Design review: a helical minibinder against the ABM domain-containing protein from Cryptococcus

The target is the ABM domain-containing protein from Cryptococcus, or possibly one domain of it.

Target sequence: MVHTIIAHFHARPESAQEIKDILKEGAALYVKDKGTINWYVMHDHEDSTKFYAVERYESRAAVDVHINNPFFKHFCDFVGPRLVTPMTITQTEEF

Starting binder, 67 residues: EEEDEANRENLLAILKYLARLDSSISPEDIAEAESMSSDDIFALIKRLLKRRNAGSREEDEEEEEEE

Computed backbone of the complex, before any changes:
């Protein structure tokens, strides 16, 4: 059972490049976590300050692994103050 | 500074997401987190993950997949 979510990050304009960079770095690290299938990063076609991460996990246990990644806390600490609004998460179903 | 407030809001969003995945995370858990610092919310999230795996577990960041 694949767990798929879309995380939304609305970066402050002056921090957009930093957010893009840490998303790319995070994706490269998180994809190595056991049970992480994919960790794709992108920004909105019409607003390059709006970023999306499409995160695919094999199971709920893999989500736990992701949260326990040492980089996860640092990622949150870095990203939080650089957002216009809090990160939001869209729960999805793959078909 | 404002850094802790922004971090708190992001961690609360993560907690709320986990609660939608896991019915063992209650509205009371979320309410408790709303008065916590970002570090305490992160610790709460890890504690809730451990609680779900209660049966055989260890308190540590190395044993339980991740922090």
């Amino acid at each position: 059972m694949v767990h798929t979510i879309i995380a939304h990050f609305h970066a402050r304009p002056e921090s957009a490049q930093e957010i893009k960079d840490i998303l790319k770095e995070g994706a490269a690290l998180y994809v190595k976590d056991k049970g992480t299938i994919n960790w794709y990063v992108m920004h909105d076609h019409e607003d390059s300050t709006k970023f999306y991460a499409v995160e695919r996990y094999e199971s709920r246990a893999a989500v736990d692994v992701h949260i326990n990644n040492p980089f996860f806390k640092h990622f949150c600490d870095f990203v939080g103050p650089r957002l216009v609004t809090p990160m939001t998460i869209t729960q999805t179903e793959e078909f | 500074e404002e850094e802790d407030e922004a971090n708190r809001e992001n961690l609360l969003a993560i907690l709320k997401y986990l609660a939608r995945l896991d019915s063992s995370i209650s509205p009371e858990d979320i309410a408790e987190a709303e008065s916590m610092s970002s570090d305490d919310i992160f610790a709460l999230i890890k504690r809730l993950l451990k609680r779900r795996n209660a049966g055989s577990r260890e308190e540590d960041e190395e044993e339980e997949e991740e922090e």

Every structure, contact and change in binding described here was computed by a model; none was measured.

1. The first variant carried two substitutions near the binder's C-terminus, E65Y in the last helix and E67Y in the loop after it. Computed binding stayed about level, so the starting design remained the running best. Neither glutamate had a steady contact with the target, and neither tyrosine found one. The likely reason is simply that both side chains sat away from the modelled interface.

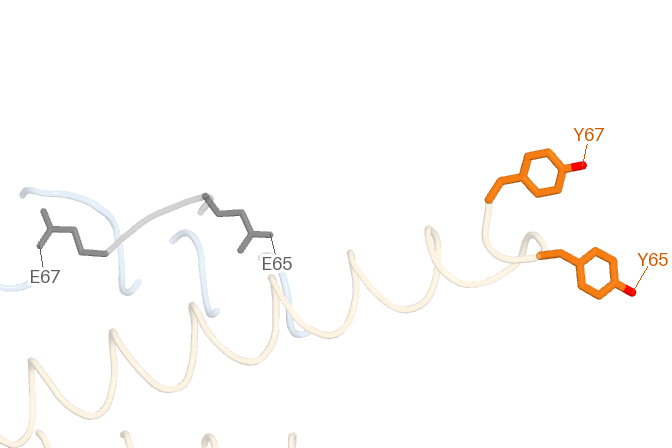
Close-up of E65Y and E67Y, with the old side chains in gray and the new ones in orange; no target residue, which would be blue, lies close enough to be drawn. Here and below, any dashes link polar atoms that lie close in one sampled model; the text follows the consensus of the predictions, so the two can differ.

2. The next substitution was L11Y, in the binder's first helix. It was strongly favored by the calculation and became the running best. L11 had made only faint contact with the target's C76. Y11 packed against C76 and also hydrogen-bonded to the target's D77, a bond previously made by the binder's N7, which lost it. Tyrosine probably suits this spot because it offers both an aromatic surface and a polar hydroxyl.

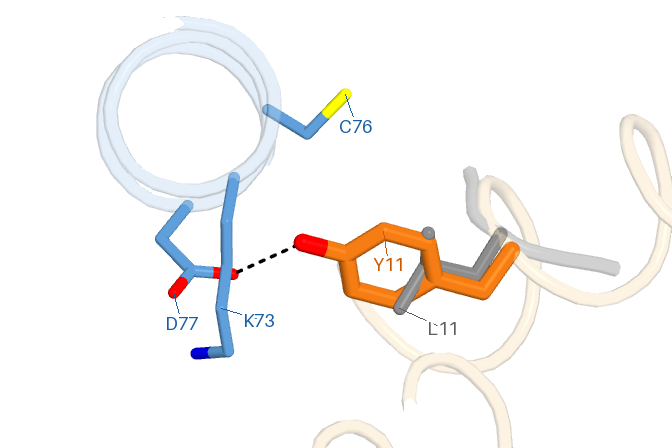
Close-up of L11Y, with target residues K73, C76 and D77.

3. Two substitutions came together here: A6M, near the start of the first helix, and N53R, at the end of the third. The pair outperformed the running best in silico by a plain margin, and both were carried forward. A6 had touched only the target's G80, whereas M6 reached G80, L83, T85 and P86. N53 had brushed the target's D64, and R53 held no steady contact. The larger nonpolar side chain at position 6 may explain the gain, but the two changes were not tested apart.

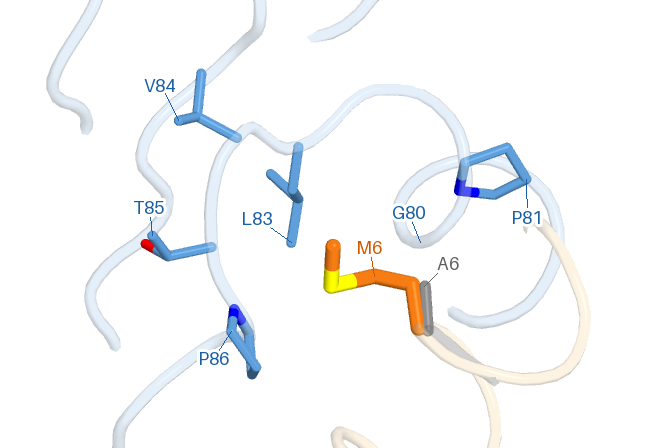
Close-up of A6M, with target residues G80, P81, L83, V84, T85 and P86.

4. N10H replaced an asparagine in the middle of the first helix, and computed binding went down. The running best was kept. N10 had packed on the target's M87 and hydrogen-bonded to its backbone. H10 still touched M87, and added C76 and V79, but the hydrogen bond was gone, and the binder's I14 no longer packed on M87. Losing that polar bond probably cost more than the extra contacts returned.

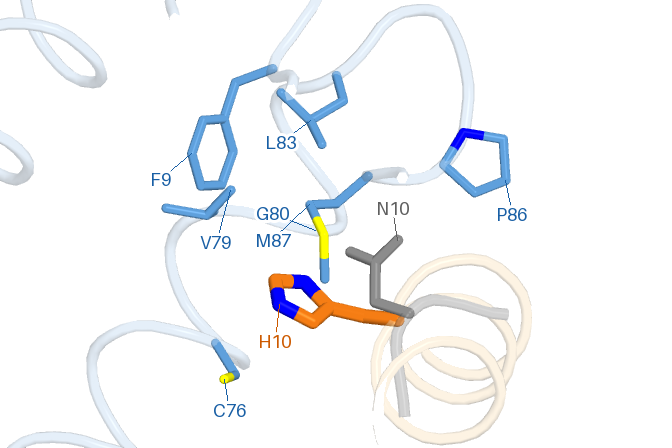
Close-up of N10H, with target residues F9, C76, V79, G80, L83, P86 and M87.

5. L21K, at the end of the first helix, underperformed the running best in silico and was dropped. L21 had packed on the target's R60; K21 kept no steady contact. The neighboring L18 gained packing on R60 and a hydrogen bond from its own backbone to that residue, yet the total still fell. Lysine and arginine are both positively charged, so repulsion is a plausible reason.

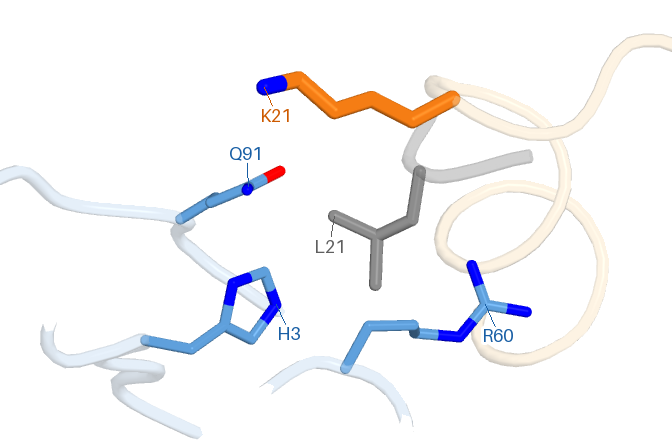
Close-up of L21K, with target residues H3, R60 and Q91.

6. F42Y, in the third helix, left computed binding about where it was, and the running best stood. F42 packed on the target's F72 and K73, and Y42 did the same. The two side chains share an aromatic ring of similar size, which probably accounts for the small difference, and the added hydroxyl found no partner on the target.

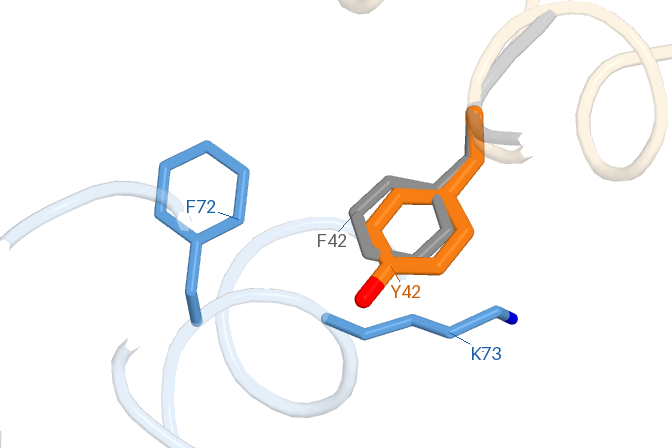
Close-up of F42Y, with target residues F72 and K73.

7. This variant paired L18E, in the first helix, with D22S, in the loop just after it. The calculation disfavored it heavily, and neither change was kept. L18 had packed on the target's I67; E18 still touched I67 but sat close to the target's D64, which is also negative. D22 had formed a salt bridge with the target's R60, and S22 made no steady contact. Charge repulsion at position 18 is one likely contributor, though the variant cannot divide the loss between the two.

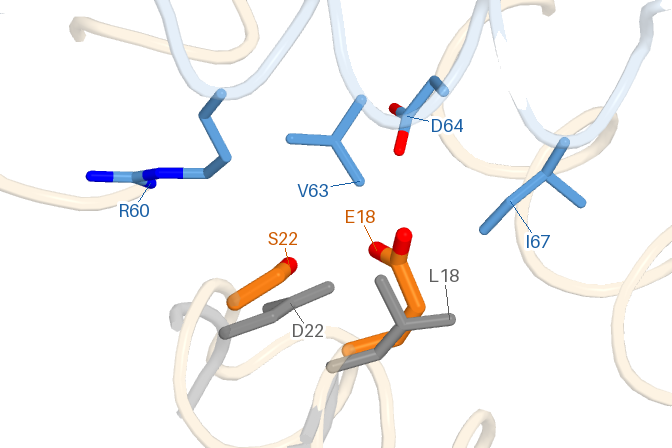
Close-up of L18E and D22S, with target residues R60, V63, D64 and I67.

8. N10Y in the first helix was combined with R52E in the third, and computed binding dropped sharply. The running best was unchanged. Y10 packed on the target's C76, M87 and I89 but lost the hydrogen bond to the M87 backbone. R52 had formed a salt bridge with the target's D64, while E52 only grazed R60. Elsewhere, Y11 lost its bond to D77 and I14 its packing on M87, although N7 gained contact with C76. The lost polar and charged pairings together probably outweighed the new packing; their shares are unknown.

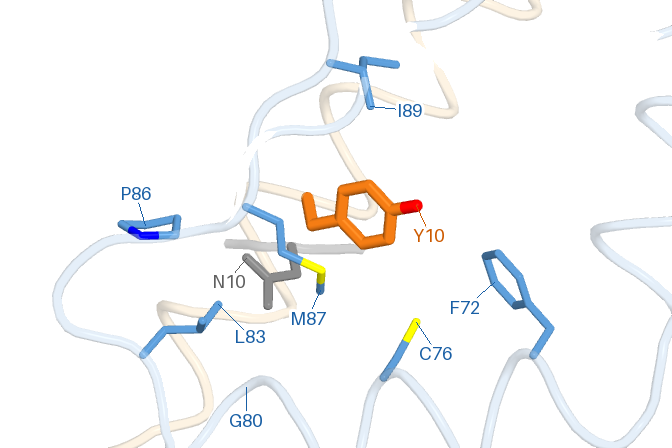
Close-up of N10Y, with target residues F72, C76, G80, L83, P86, M87 and I89.

9. Y17G, in the first helix, and L49M, in the third, were tried as a pair. Computed binding went down, and the running best held. Y17 had packed on the target's I5, I89 and Q91; G17 kept only a hydrogen bond from its backbone to Q91. M49 packed on D64 and I67 just as L49 had. Glycine has no side chain to fill the space tyrosine occupied, which may explain much of the loss, but the pair was not separated.

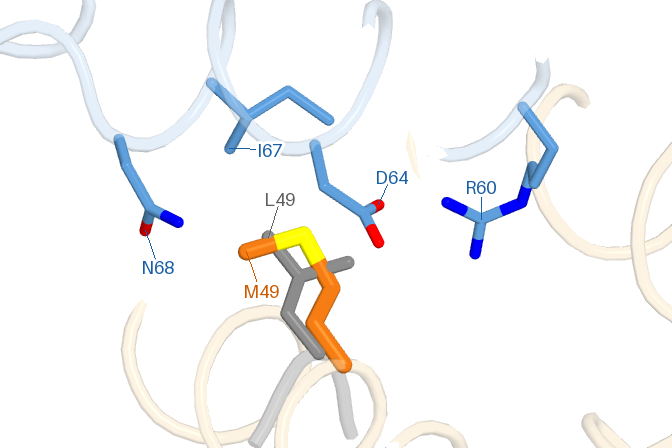
Close-up of L49M, with target residues R60, D64, I67 and N68.

10. Y11F was combined with R52E, and the variant was disfavored by the calculation, so both were left out. F11 packed on the target's K73 and C76 but gave up the hydrogen bond to D77, as expected of a ring without a hydroxyl. E52 again lost the salt bridge with D64 and barely met R60. Each change removed a polar or charged pairing, and the result does not say which mattered more.

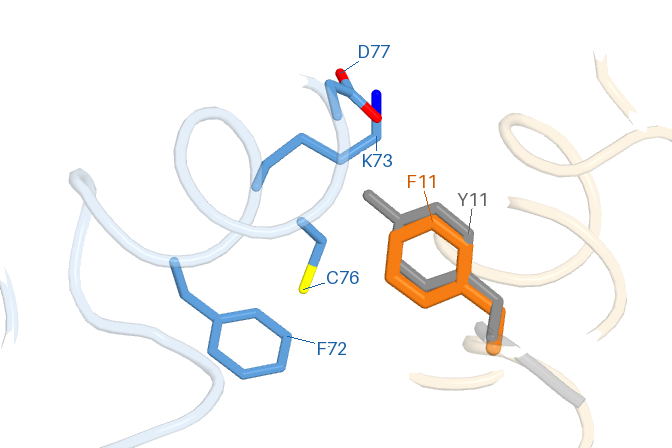
Close-up of Y11F, with target residues F72, K73, C76 and D77.

11. L49A shortened a side chain in the third helix, and its computed binding was worse than that of the running best, which stayed in place. A49 still touched the target's D64 and I67. Around it, I45 gained packing on I67, while I14 lost contact with F72 and R52 lost its salt bridge with D64. Alanine's smaller nonpolar surface probably filled this site less well.

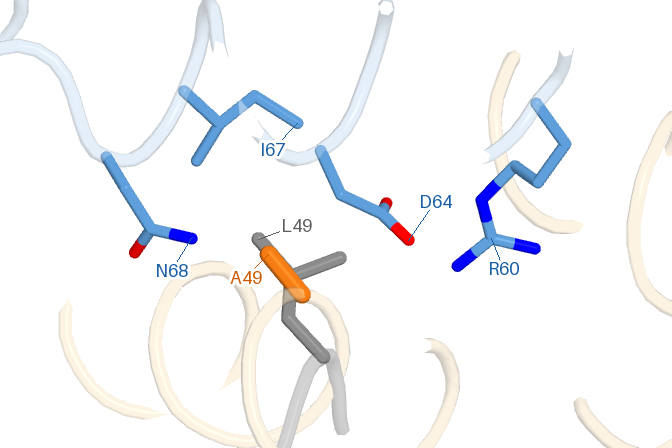
Close-up of L49A, with target residues R60, D64, I67 and N68.

12. M6F, in the first helix, was joined with F42I, in the third. Together they underperformed in silico, and the running best was retained. F6 kept all of M6's contacts, with G80, L83, T85 and P86, and added V84. I42 held on to the target's K73 but lost F72. The missing aromatic contact at position 42 is a reasonable suspect, although M6F was never tested alone.

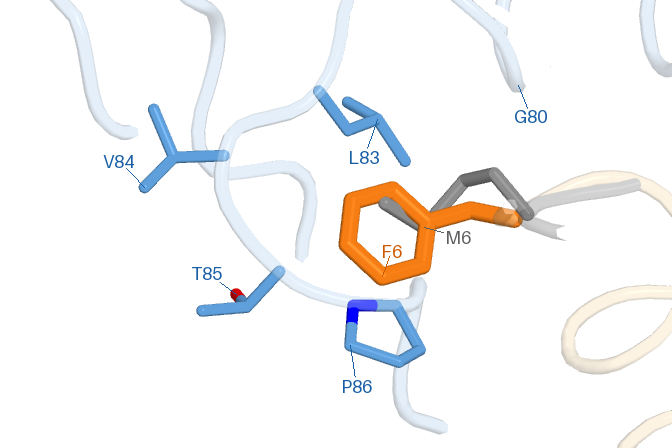
Close-up of M6F, with target residues G80, L83, V84, T85 and P86.

13. D22F, in the loop after the first helix, raised computed binding plainly and became the running best. D22 had paired with the target's R60 through a salt bridge; F22 packed on R60 instead. Nearby, Y17 gained a hydrogen bond to the target's H3, L21 gained packing on V63, and R53 now packed on D64. A broad aromatic surface against arginine's long side chain may have more than repaid the lost charge pairing.

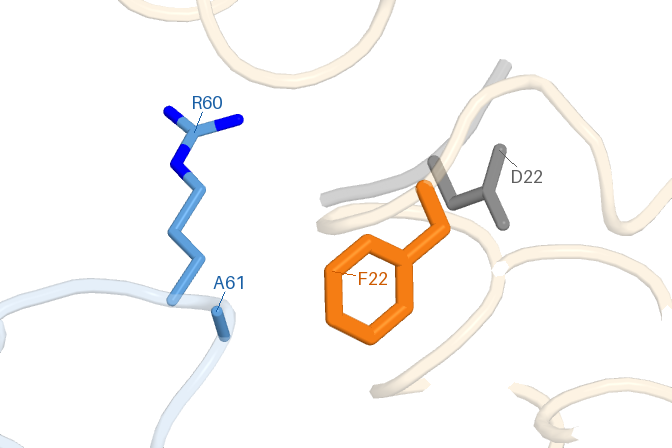
Close-up of D22F, with target residues R60 and A61.

14. Y17M was tried with E67N, a change in the C-terminal loop. The outcome was about even, and the running best was kept. M17 still packed on the target's I5, V63, I89 and Q91, and its backbone hydrogen-bonded to Q91, but contact with H3 was lost. E67 had by now formed a salt bridge with R60, which N67 did not keep. The binder's R20 gained contact with Q91. Methionine is large and nonpolar enough to preserve most of the packing, which may be why little changed overall.

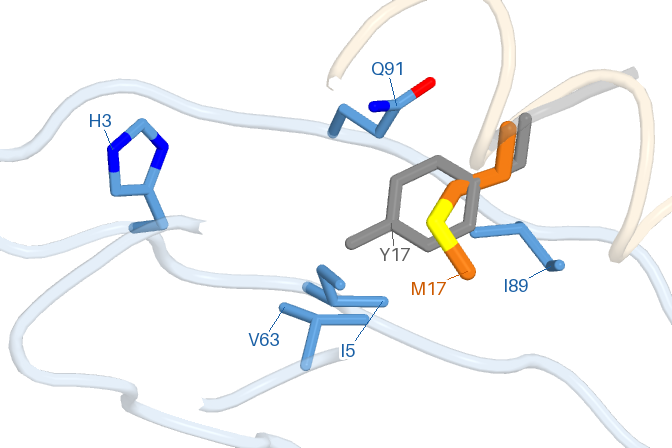
Close-up of Y17M, with target residues H3, I5, V63, I89 and Q91.

15. E9Q, in the first helix, made almost no difference to computed binding, and the running best stood. Both side chains packed on the target's P86. Glutamine is close to glutamate in size but uncharged, and the charge had no partner here, so its removal probably mattered little.

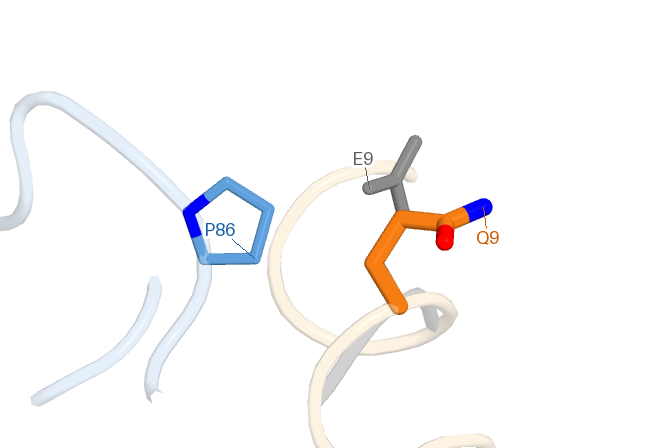
Close-up of E9Q, with target residue P86.

16. N7I, also in the first helix, scarcely moved computed binding either, and it was not adopted. N7 had made only light contact with the target's C76, D77, G80 and P81; I7 packed on D77 and P81. Gaining nonpolar contact while losing a polar side chain may have roughly balanced out.

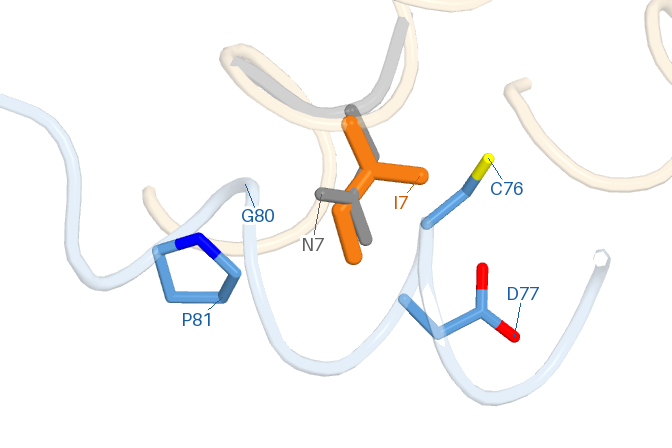
Close-up of N7I, with target residues C76, D77, G80 and P81.

The overall best is therefore the variant from paragraph 13, carrying L11Y, A6M, N53R and D22F. Its computed binding is far better than the starting design's.

Final binder: EEEDEMNRENYLAILKYLARLFSSISPEDIAEAESMSSDDIFALIKRLLKRRRAGSREEDEEEEEEE

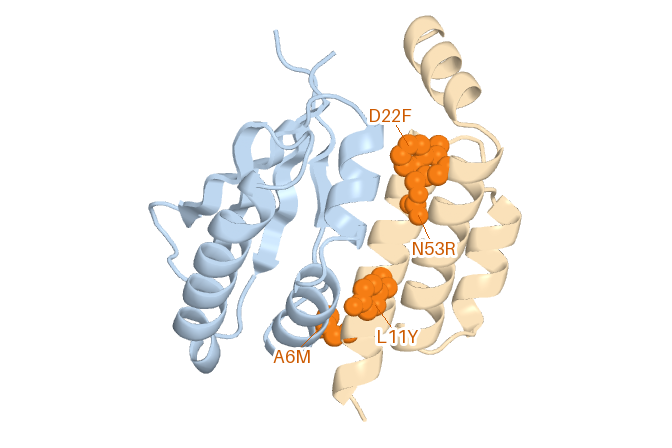
The whole final complex, with the target in pale blue, the binder in pale orange and the side chains that differ from the start as orange spheres.

What this target wants from a binder, as far as the predictions go, is a first helix that mixes nonpolar packing with a few exact polar contacts. Position 11 favors tyrosine, which meets C76 and D77; it clearly outranked leucine, while phenylalanine was tested only alongside R52E. Position 10 favors asparagine, bonded to the M87 backbone, over histidine. Position 21 favors leucine over lysine beside R60, and position 22 favors phenylalanine over aspartate against that same arginine. Position 17 appears to want a sizeable side chain, tyrosine or methionine, rather than glycine, though each test there included a second change.

In the third helix, position 49 favors leucine over alanine, and position 42 accepts phenylalanine or tyrosine equally, with isoleucine doubtful. Methionine at position 6 arrived in a favorable pair, so its own share is unproven. Positions 7 and 9 tolerated the changes tried, as did the C-terminal tail in combination.

The predictions advise against trading away the hydrogen bond at position 10 or shrinking the leucine at 49. They also caution against placing negative charge near D64: L18E and R52E appeared only in variants that lost ground, but always with a partner change, so that warning is weaker.